# Shaping a nanobody against a site-specific integrase

The surface covered by the nanobody consisted of helices and their connecting loops, mixing nonpolar side chains, charged groups and exposed backbone. It belonged to a site-specific integrase from Alphaproteobacteria, possibly a single domain of it. All structures and effects described here were predicted by a model, and none was checked by experiment.

Target sequence: MTEEKTTPLRERMIEDMRIRGIGDKAQKGHIRAIKDFAAFLGRSPDTATPEELRAYQLHMTNAGVTPSSFNARIIALRFFFGS

Starting nanobody: QVQLQESGGGLVQAGGSLRLSCAASGNTAAIQTMGWYRQAPGKERELVASISAVGTTNYADSVKGRFTISRDNAKNTVYLQMNSLKPEDTAVYYCAAAALGAGDDDYPMGGPYDYWGQGTQVTVSS

The predicted pose of the binder on its target:
């Protein structure tokens, strides 16, 4: 995020989801999850350290994120990093 | 739900300093990034400075070296120290925050911020 704009990474993620046939609503959820993580970092999500990923999971818990939303956000992050 | 309250604006002569404060209340545990935007009459709102939950700071080129953003986590407050002020810095300054779990599915135009203060006027006279 700080070195590169999130737009190219966002565009790539959207293309990958279209290739896999992920529907519009699920795509919006994935995009929001990545945007929220990038906002937590203040940098591009691909610059995150393992410690920052752990800190983000704690942040979500402290913010009152439900277990189902927590899991959905983790799935979106795995999708992003597995691409 | 996050509420933001700005303070510290006013009239100052060129070369002077001001410190803006933004106190956050409500579900502050959800806040991920806070920042300052400004808007002069007839111009688009622009990012001035931001600070993330992990302490990463970003500044507009026009203020770099003159403005410093900081936060006090215990008070849920961010500050903008503005030094070496110029008439061009005259604007309404808005505090903004991005919070986890904000319920709007729409992707915001122009930025990732979900909550905004009412703004505080900064006027720099020559």
């Amino acid at each position: 995020m700080t070195e590169e704009k999130t737009t190219p990474l966002r565009e790539r993620m959207i293309e990958d989801m279209r290739i896999r046939g992920i529907g519009d609503k699920a795509q919006k959820g994935h995009i929001r999850a990545i945007k929220d993580f990038a906002a937590f970092l203040g940098r591009s999500p691909d610059t995150a350290t393992p410690e920052e990923l752990r800190a983000y999971q704690l942040h979500m818990t402290n913010a009152g994120v439900t277990p189902s939303s927590f899991n959905a956000r983790i799935i979106a992050l795995r999708f992003f990093f597995g691409s | 739900q996050v509420q933001l309250q700005e303070s510290g604006g006013g009239l100052v002569q060129a070369g002077g300093s001001l410190r803006l404060s933004c106190a956050a209340s409500g579900n502050t545990a959800a806040i991920q990034t806070m920042g300052w935007y400004r808007q002069a009459p007839g111009k688009e709102r622009e990012l001035v400075a931001s600070i993330s939950a992990v302490g990463t700071t970003n500044y507009a080129d026009s203020v770099k070296g003159r403005f410093t953003i900081s936060r006090d986590n215990a008070k849920n407050t961010v500050y903008l120290q503005m030094n070496s002020l110029k008439p061009e810095d005259t604007a309404v300054y808005y505090c903004a925050a991005a919070a986890l779990g904000a319920g709007d599915d729409d992707y915001p135009m122009g930025g990732p911020y979900d909550y905004w203060g009412q703004g505080t006027q900064v006027t720099v006279s020559s």

Residues are numbered sequentially along each chain, not by an antibody scheme. Initially, the nanobody's CDR1 loop lay against target D36, A39, F40 and H59, CDR2 followed target F40 to R43, and CDR3 reached target I31, R32, K35, M60 and V65. Each step made swaps in the template, the best nanobody so far.

## Step 1: S52->Y and G101->I

With S52->Y and G101->I, the design ranked lower. S52 in CDR2 had hydrogen-bonded to the backbone of target L41, while G101 in CDR3 had grazed target D36 and R73. The variant could not be placed reliably, perhaps because one of the larger side chains lacked room.

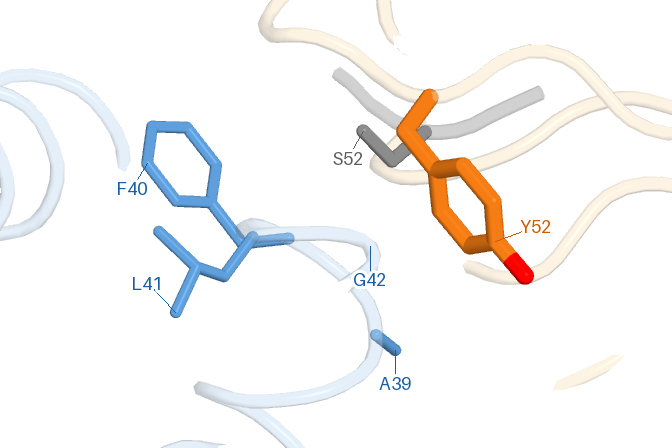
S52->Y near target A39 to G42, with the old side chain gray, the new one orange and target residues blue. Only one of the repeated predictions is pictured each time, with dashes for its possible hydrogen bonds; only those that persist from model to model count as bonds in the text.

## Step 2: Q32->N and L100->P

Q32->N and L100->P were predicted to be tolerated, but were not adopted. The shorter amide kept its hydrogen bond to the backbone of target D36 and bonded to target H59. Proline gave up leucine's packing against target M60 and V65. The pose shifted, and new hydrogen bonds elsewhere may have compensated.

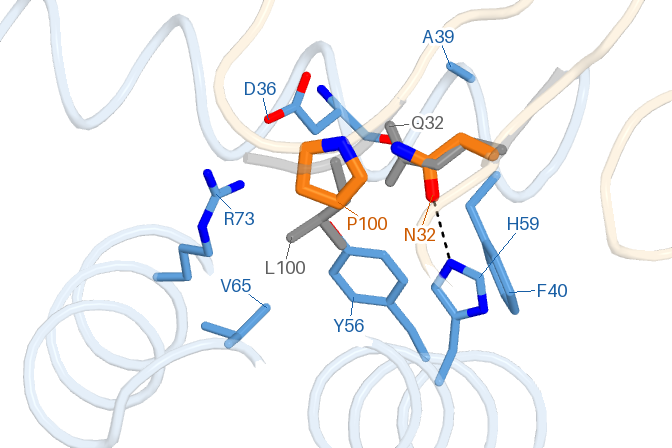
Q32->N and L100->P near target D36, F40, H59 and V65.

## Step 3: T56->L and P112->W

The pair T56->L and P112->W was expected to hurt. T56 had hydrogen-bonded to the backbone of target L41 and rested against target G42 and R43; P112 in CDR3 had only brushed target K35. No dependable pose emerged. Losing threonine's hydroxyl was a plausible cause, though not an isolated one.

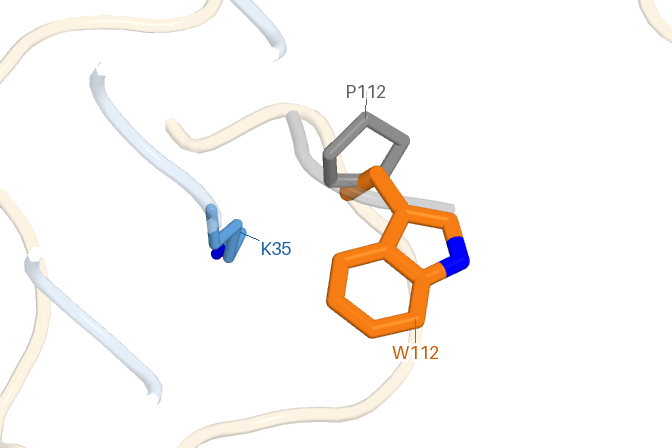
P112->W near target K35, with the variant overlaid on the earlier pose.

## Step 4: A29->P and D106->E

A29->P with D106->E ranked about level, so the template stayed. In CDR1, P29 packed against target N62, replacing a backbone hydrogen bond to target H59; proline has no backbone NH to donate. Neither acid at nanobody position 106 made lasting contact.

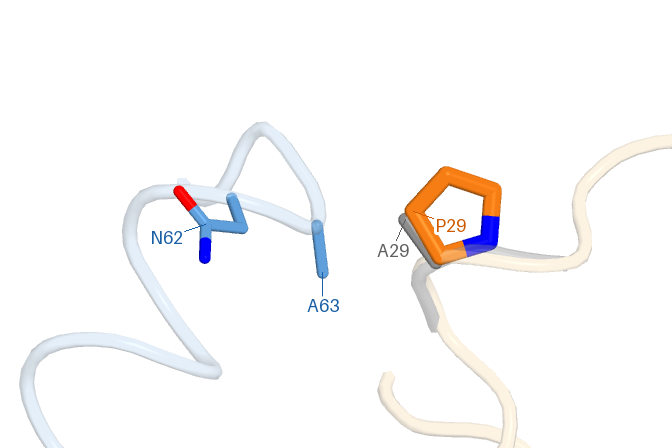
A29->P beside target N62 and A63.

## Step 5: A102->Y and P112->L

A102->Y and P112->L were predicted to be advantageous and entered the template. A102 had made a backbone hydrogen bond to target R32; in a shifted pose, Y102 lay against target G64 and V65. L112 packed against target D36, whereas proline had scarcely reached target K35. Added packing from CDR3 may have outweighed contacts lost elsewhere.

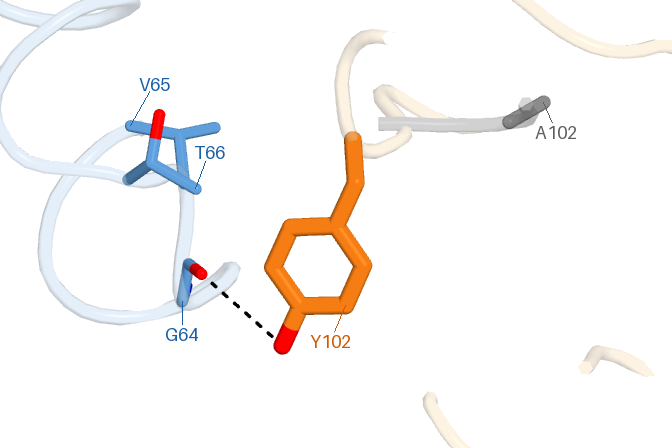
A102->Y near target G64, V65 and T66, with the old nanobody overlaid on the new pose.

## Step 6: Q32->L and G103->S

The design carrying Q32->L and G103->S ranked higher and became the template. Glutamine had hydrogen-bonded to target H59 and the D36 backbone; leucine instead packed against target D36, A39 and F40, a largely nonpolar patch that probably suited it. S103, like glycine, made no steady contact but could have influenced loop shape. As the pose shifted, nanobody I31 and N58 gained hydrogen bonds to target H59 and G42, respectively.

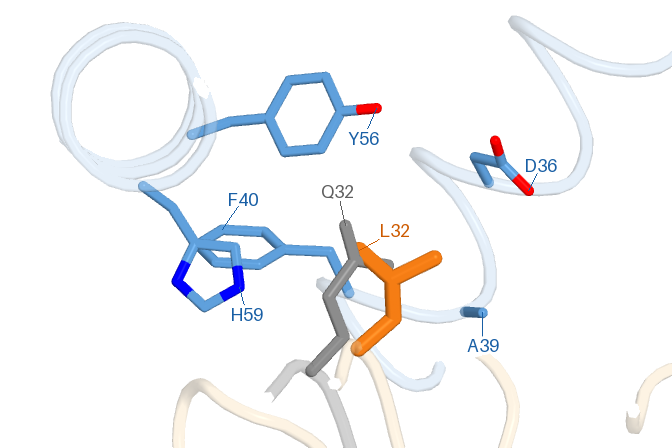
Q32->L among target D36, A39, F40, Y56 and H59.

## Step 7: V54->T and A99->E

V54->T and A99->E were computed to be strongly unfavorable. V54 had packed against target F40 and L41, and the A99 backbone had bonded to target R32. Without a reliable new pose, explanations remained tentative: threonine may have brought a hydroxyl into a nonpolar contact, or glutamate may have crowded CDR3.

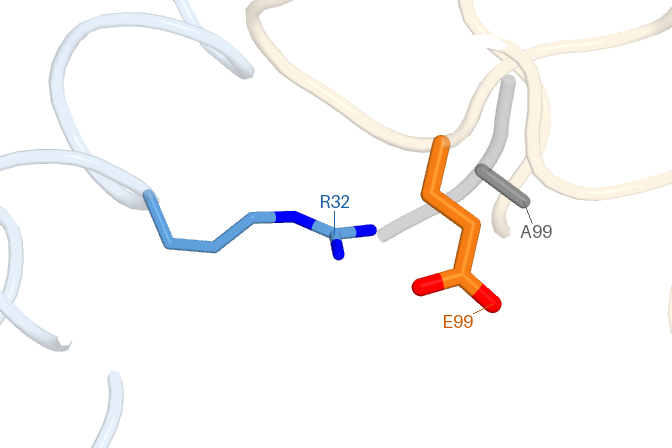
A99->E near target R32, with the variant overlaid on the earlier pose.

## Step 8: L32->V and L100->Q

After L32->V and L100->Q, the nanobody was predicted to bind far worse. L32 had covered target D36, A39 and F40, and L100 had covered target D36, Y56, M60 and V65. The variant's placement was uncertain. Valine may have been too short, or glutamine poorly suited to that mostly nonpolar surface.

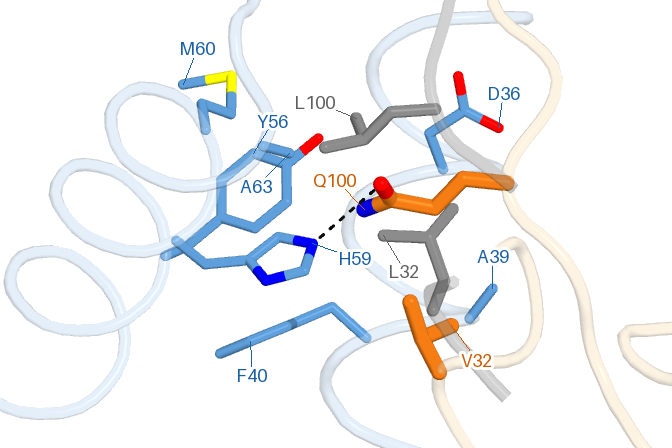
L32->V and L100->Q near target D36, F40, Y56 and M60.

## Step 9: L32->Y and L100->I

L32->Y with L100->I ranked far lower. The same leucine contacts were at stake, and again no trustworthy pose emerged. Since both replacements offered nonpolar surface, shape probably mattered: tyrosine is bulkier, and isoleucine branches nearer the backbone.

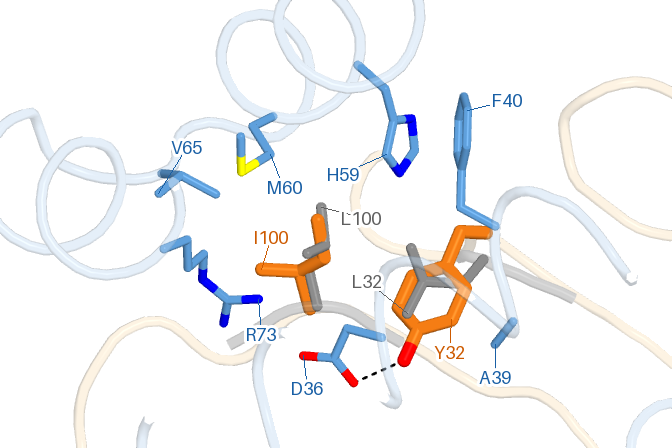
L32->Y and L100->I near target D36, F40, M60 and V65.

## Step 10: T33->F and Y102->I

T33->F and Y102->I were predicted to be damaging. F33 packed against target A39, as threonine had. I102 traded tyrosine's hydrogen bond to the backbone of target A63 for packing against target A63 and G64 and a backbone bond to target T66. Nanobody N58 lost its bond to target G42, but the contacts did not clearly explain the decline.

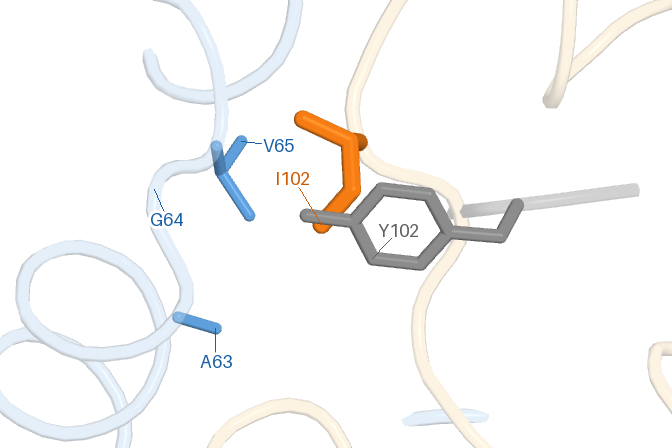
Y102->I near target A63, G64 and V65, with the old nanobody overlaid on the new pose.

## Step 11: Y102->P and Y107->D

Y102->P and Y107->D were computed to be roughly neutral and were not kept. Proline lost the bond to target A63 and merely brushed target R73. D107 grazed target K35, while Y107 had lacked steady contact. Neither tyrosine appeared essential.

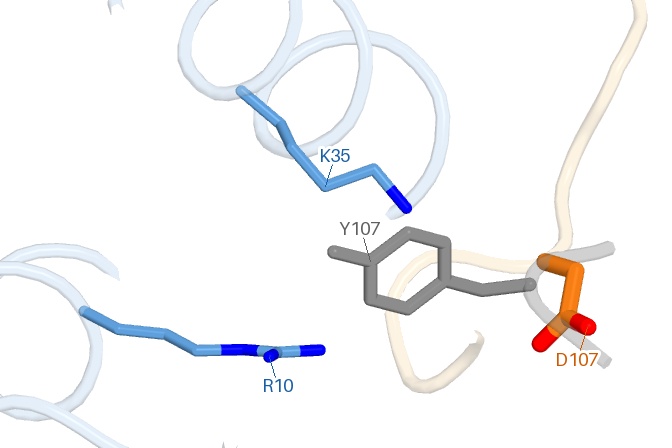
Y107->D near target R10 and K35.

## Step 12: Y59->F and D114->E

Y59->F and D114->E left the ranking about the same and the template unchanged. Neither ring at nanobody position 59 engaged the target steadily. E114 retained aspartate's salt bridge to target R32, suggesting that either length of acid could serve.

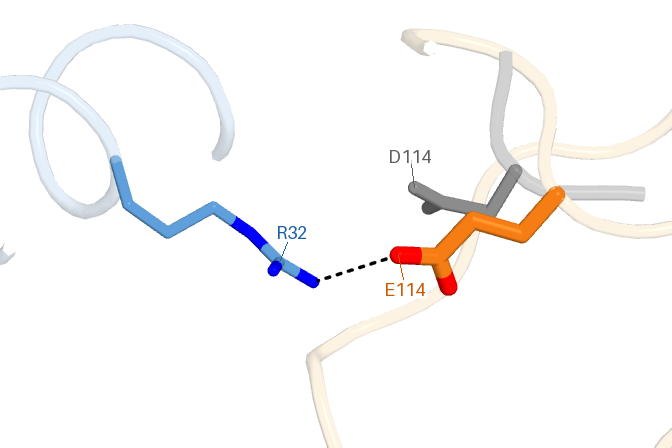
D114->E beside target R32.

## Step 13: I31->V and Y59->F

I31->V and Y59->F were predicted to be tolerated, without replacing the template. Nanobody position 31 bonded to target H59 through its backbone, which valine supplied too, and F59 again lacked steady contact. Nanobody Y102 lost its bond to target A63 at little apparent cost.

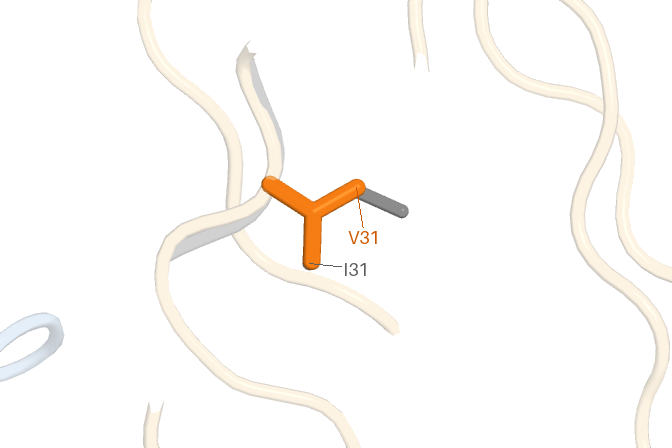
I31->V, with no target residue near enough to be drawn.

## Step 14: N58->L and D114->Y

Together, N58->L and D114->Y were expected to hurt. N58 had hydrogen-bonded to the backbone of target G42, and D114 had paired with target R32. Neither replacement held a contact, and the pose shifted. Removing the amide, the charge or both probably loosened the polar anchoring.

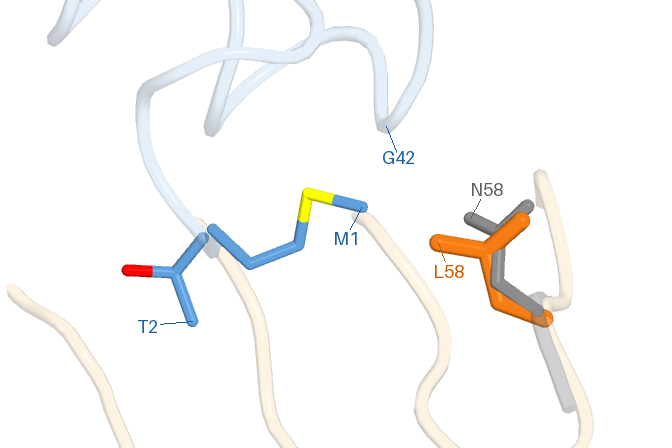
N58->L near target M1, T2 and G42.

## Step 15: Y107->T and L112->A

The variant with Y107->T and L112->A ranked alongside the template and was set aside. Nanobody position 107 remained without steady contact, and alanine only skimmed target K35, against which leucine had packed in this template. That packing apparently contributed little.

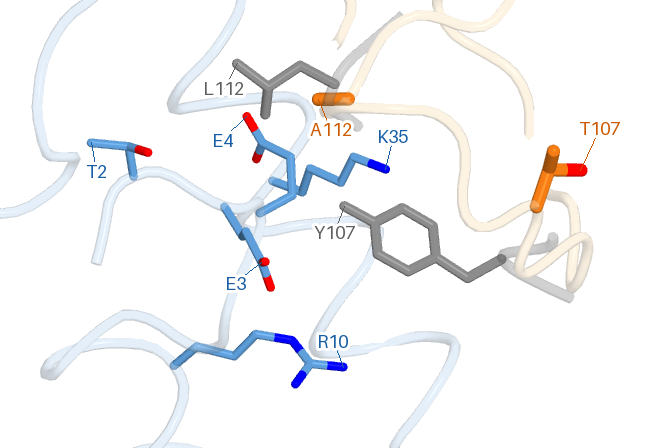
Y107->T and L112->A near target T2, E3, R10 and K35.

## Step 16: L32->Y and L112->P

L32->Y and L112->P were predicted to be severely damaging. L32 had packed against target D36, A39 and F40, and L112 against target K35; the variant had no convincing pose. Because proline had occupied position 112 originally, and Y32 had also appeared in step 9, tyrosine was the likelier cause.

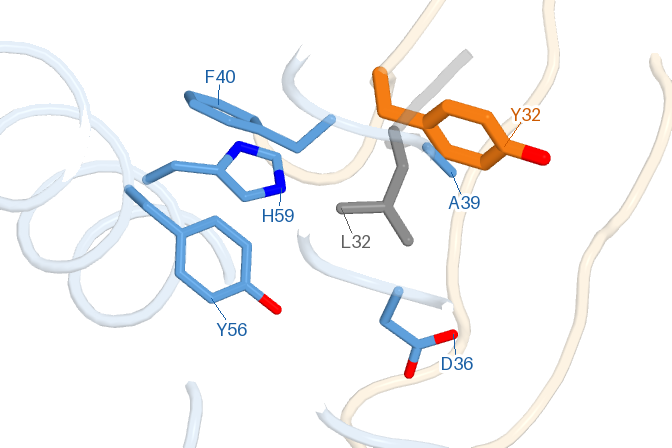
L32->Y among target D36, A39, F40, Y56 and H59.

## Step 17: Y102->K and L112->W

With Y102->K and L112->W, the nanobody was predicted to bind better, and both swaps were kept. Where leucine had packed only against target K35, the broad indole spread across target T2, E3, T6, K35, A38 and A39, and W112 made a backbone hydrogen bond to target K35. K102 lost tyrosine's bond to target A63 and touched that region lightly. Nearby, nanobody D104 gained a hydrogen bond to target S69 and a salt bridge to target R73.

Either swap could have helped. Tryptophan had fared differently in step 3, suggesting that its partner swap or the template mattered.

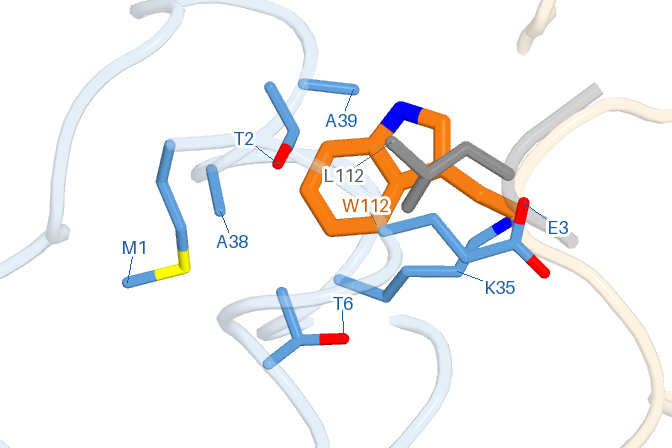
L112->W among target T2, E3, T6, K35, A38 and A39.

## The final design

Step 17 gave the best design overall, which ranked far higher than the start. Its net changes were Q32->L, A102->K, G103->S and P112->W.

Final nanobody: QVQLQESGGGLVQAGGSLRLSCAASGNTAAILTMGWYRQAPGKERELVASISAVGTTNYADSVKGRFTISRDNAKNTVYLQMNSLKPEDTAVYYCAAAALGKSDDDYPMGGWYDYWGQGTQVTVSS

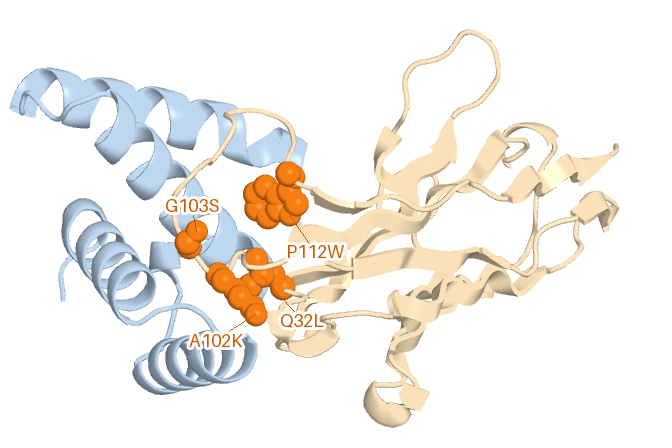
The final complex, with the target pale blue, the nanobody pale orange and side chains that differ from the start as orange spheres.

## What this target wanted from a binder

The predictions favored well-fitted nonpolar side chains at the center: nanobody L32 against target D36, A39 and F40, V54 against target F40 and L41, and L100 against target M60 and V65. A large aromatic at nanobody position 112 extended the interface toward the target's N terminus.

Around this center, they favored small polar side chains at nanobody positions 52, 56 and 58, bonding to the backbone of target F40 to G42, and acids at 104 and 114, facing target R73 and R32. Nanobody positions 31 and 59 accepted conservative swaps, and 107 accepted broader ones.

Because swaps came in pairs, individual blame remained uncertain. Still, the predictions argued against valine or tyrosine at nanobody position 32, glutamine or isoleucine at 100, added polarity at 54 or 99, and large nonpolar or aromatic replacements for the polar CDR2 anchors or D114.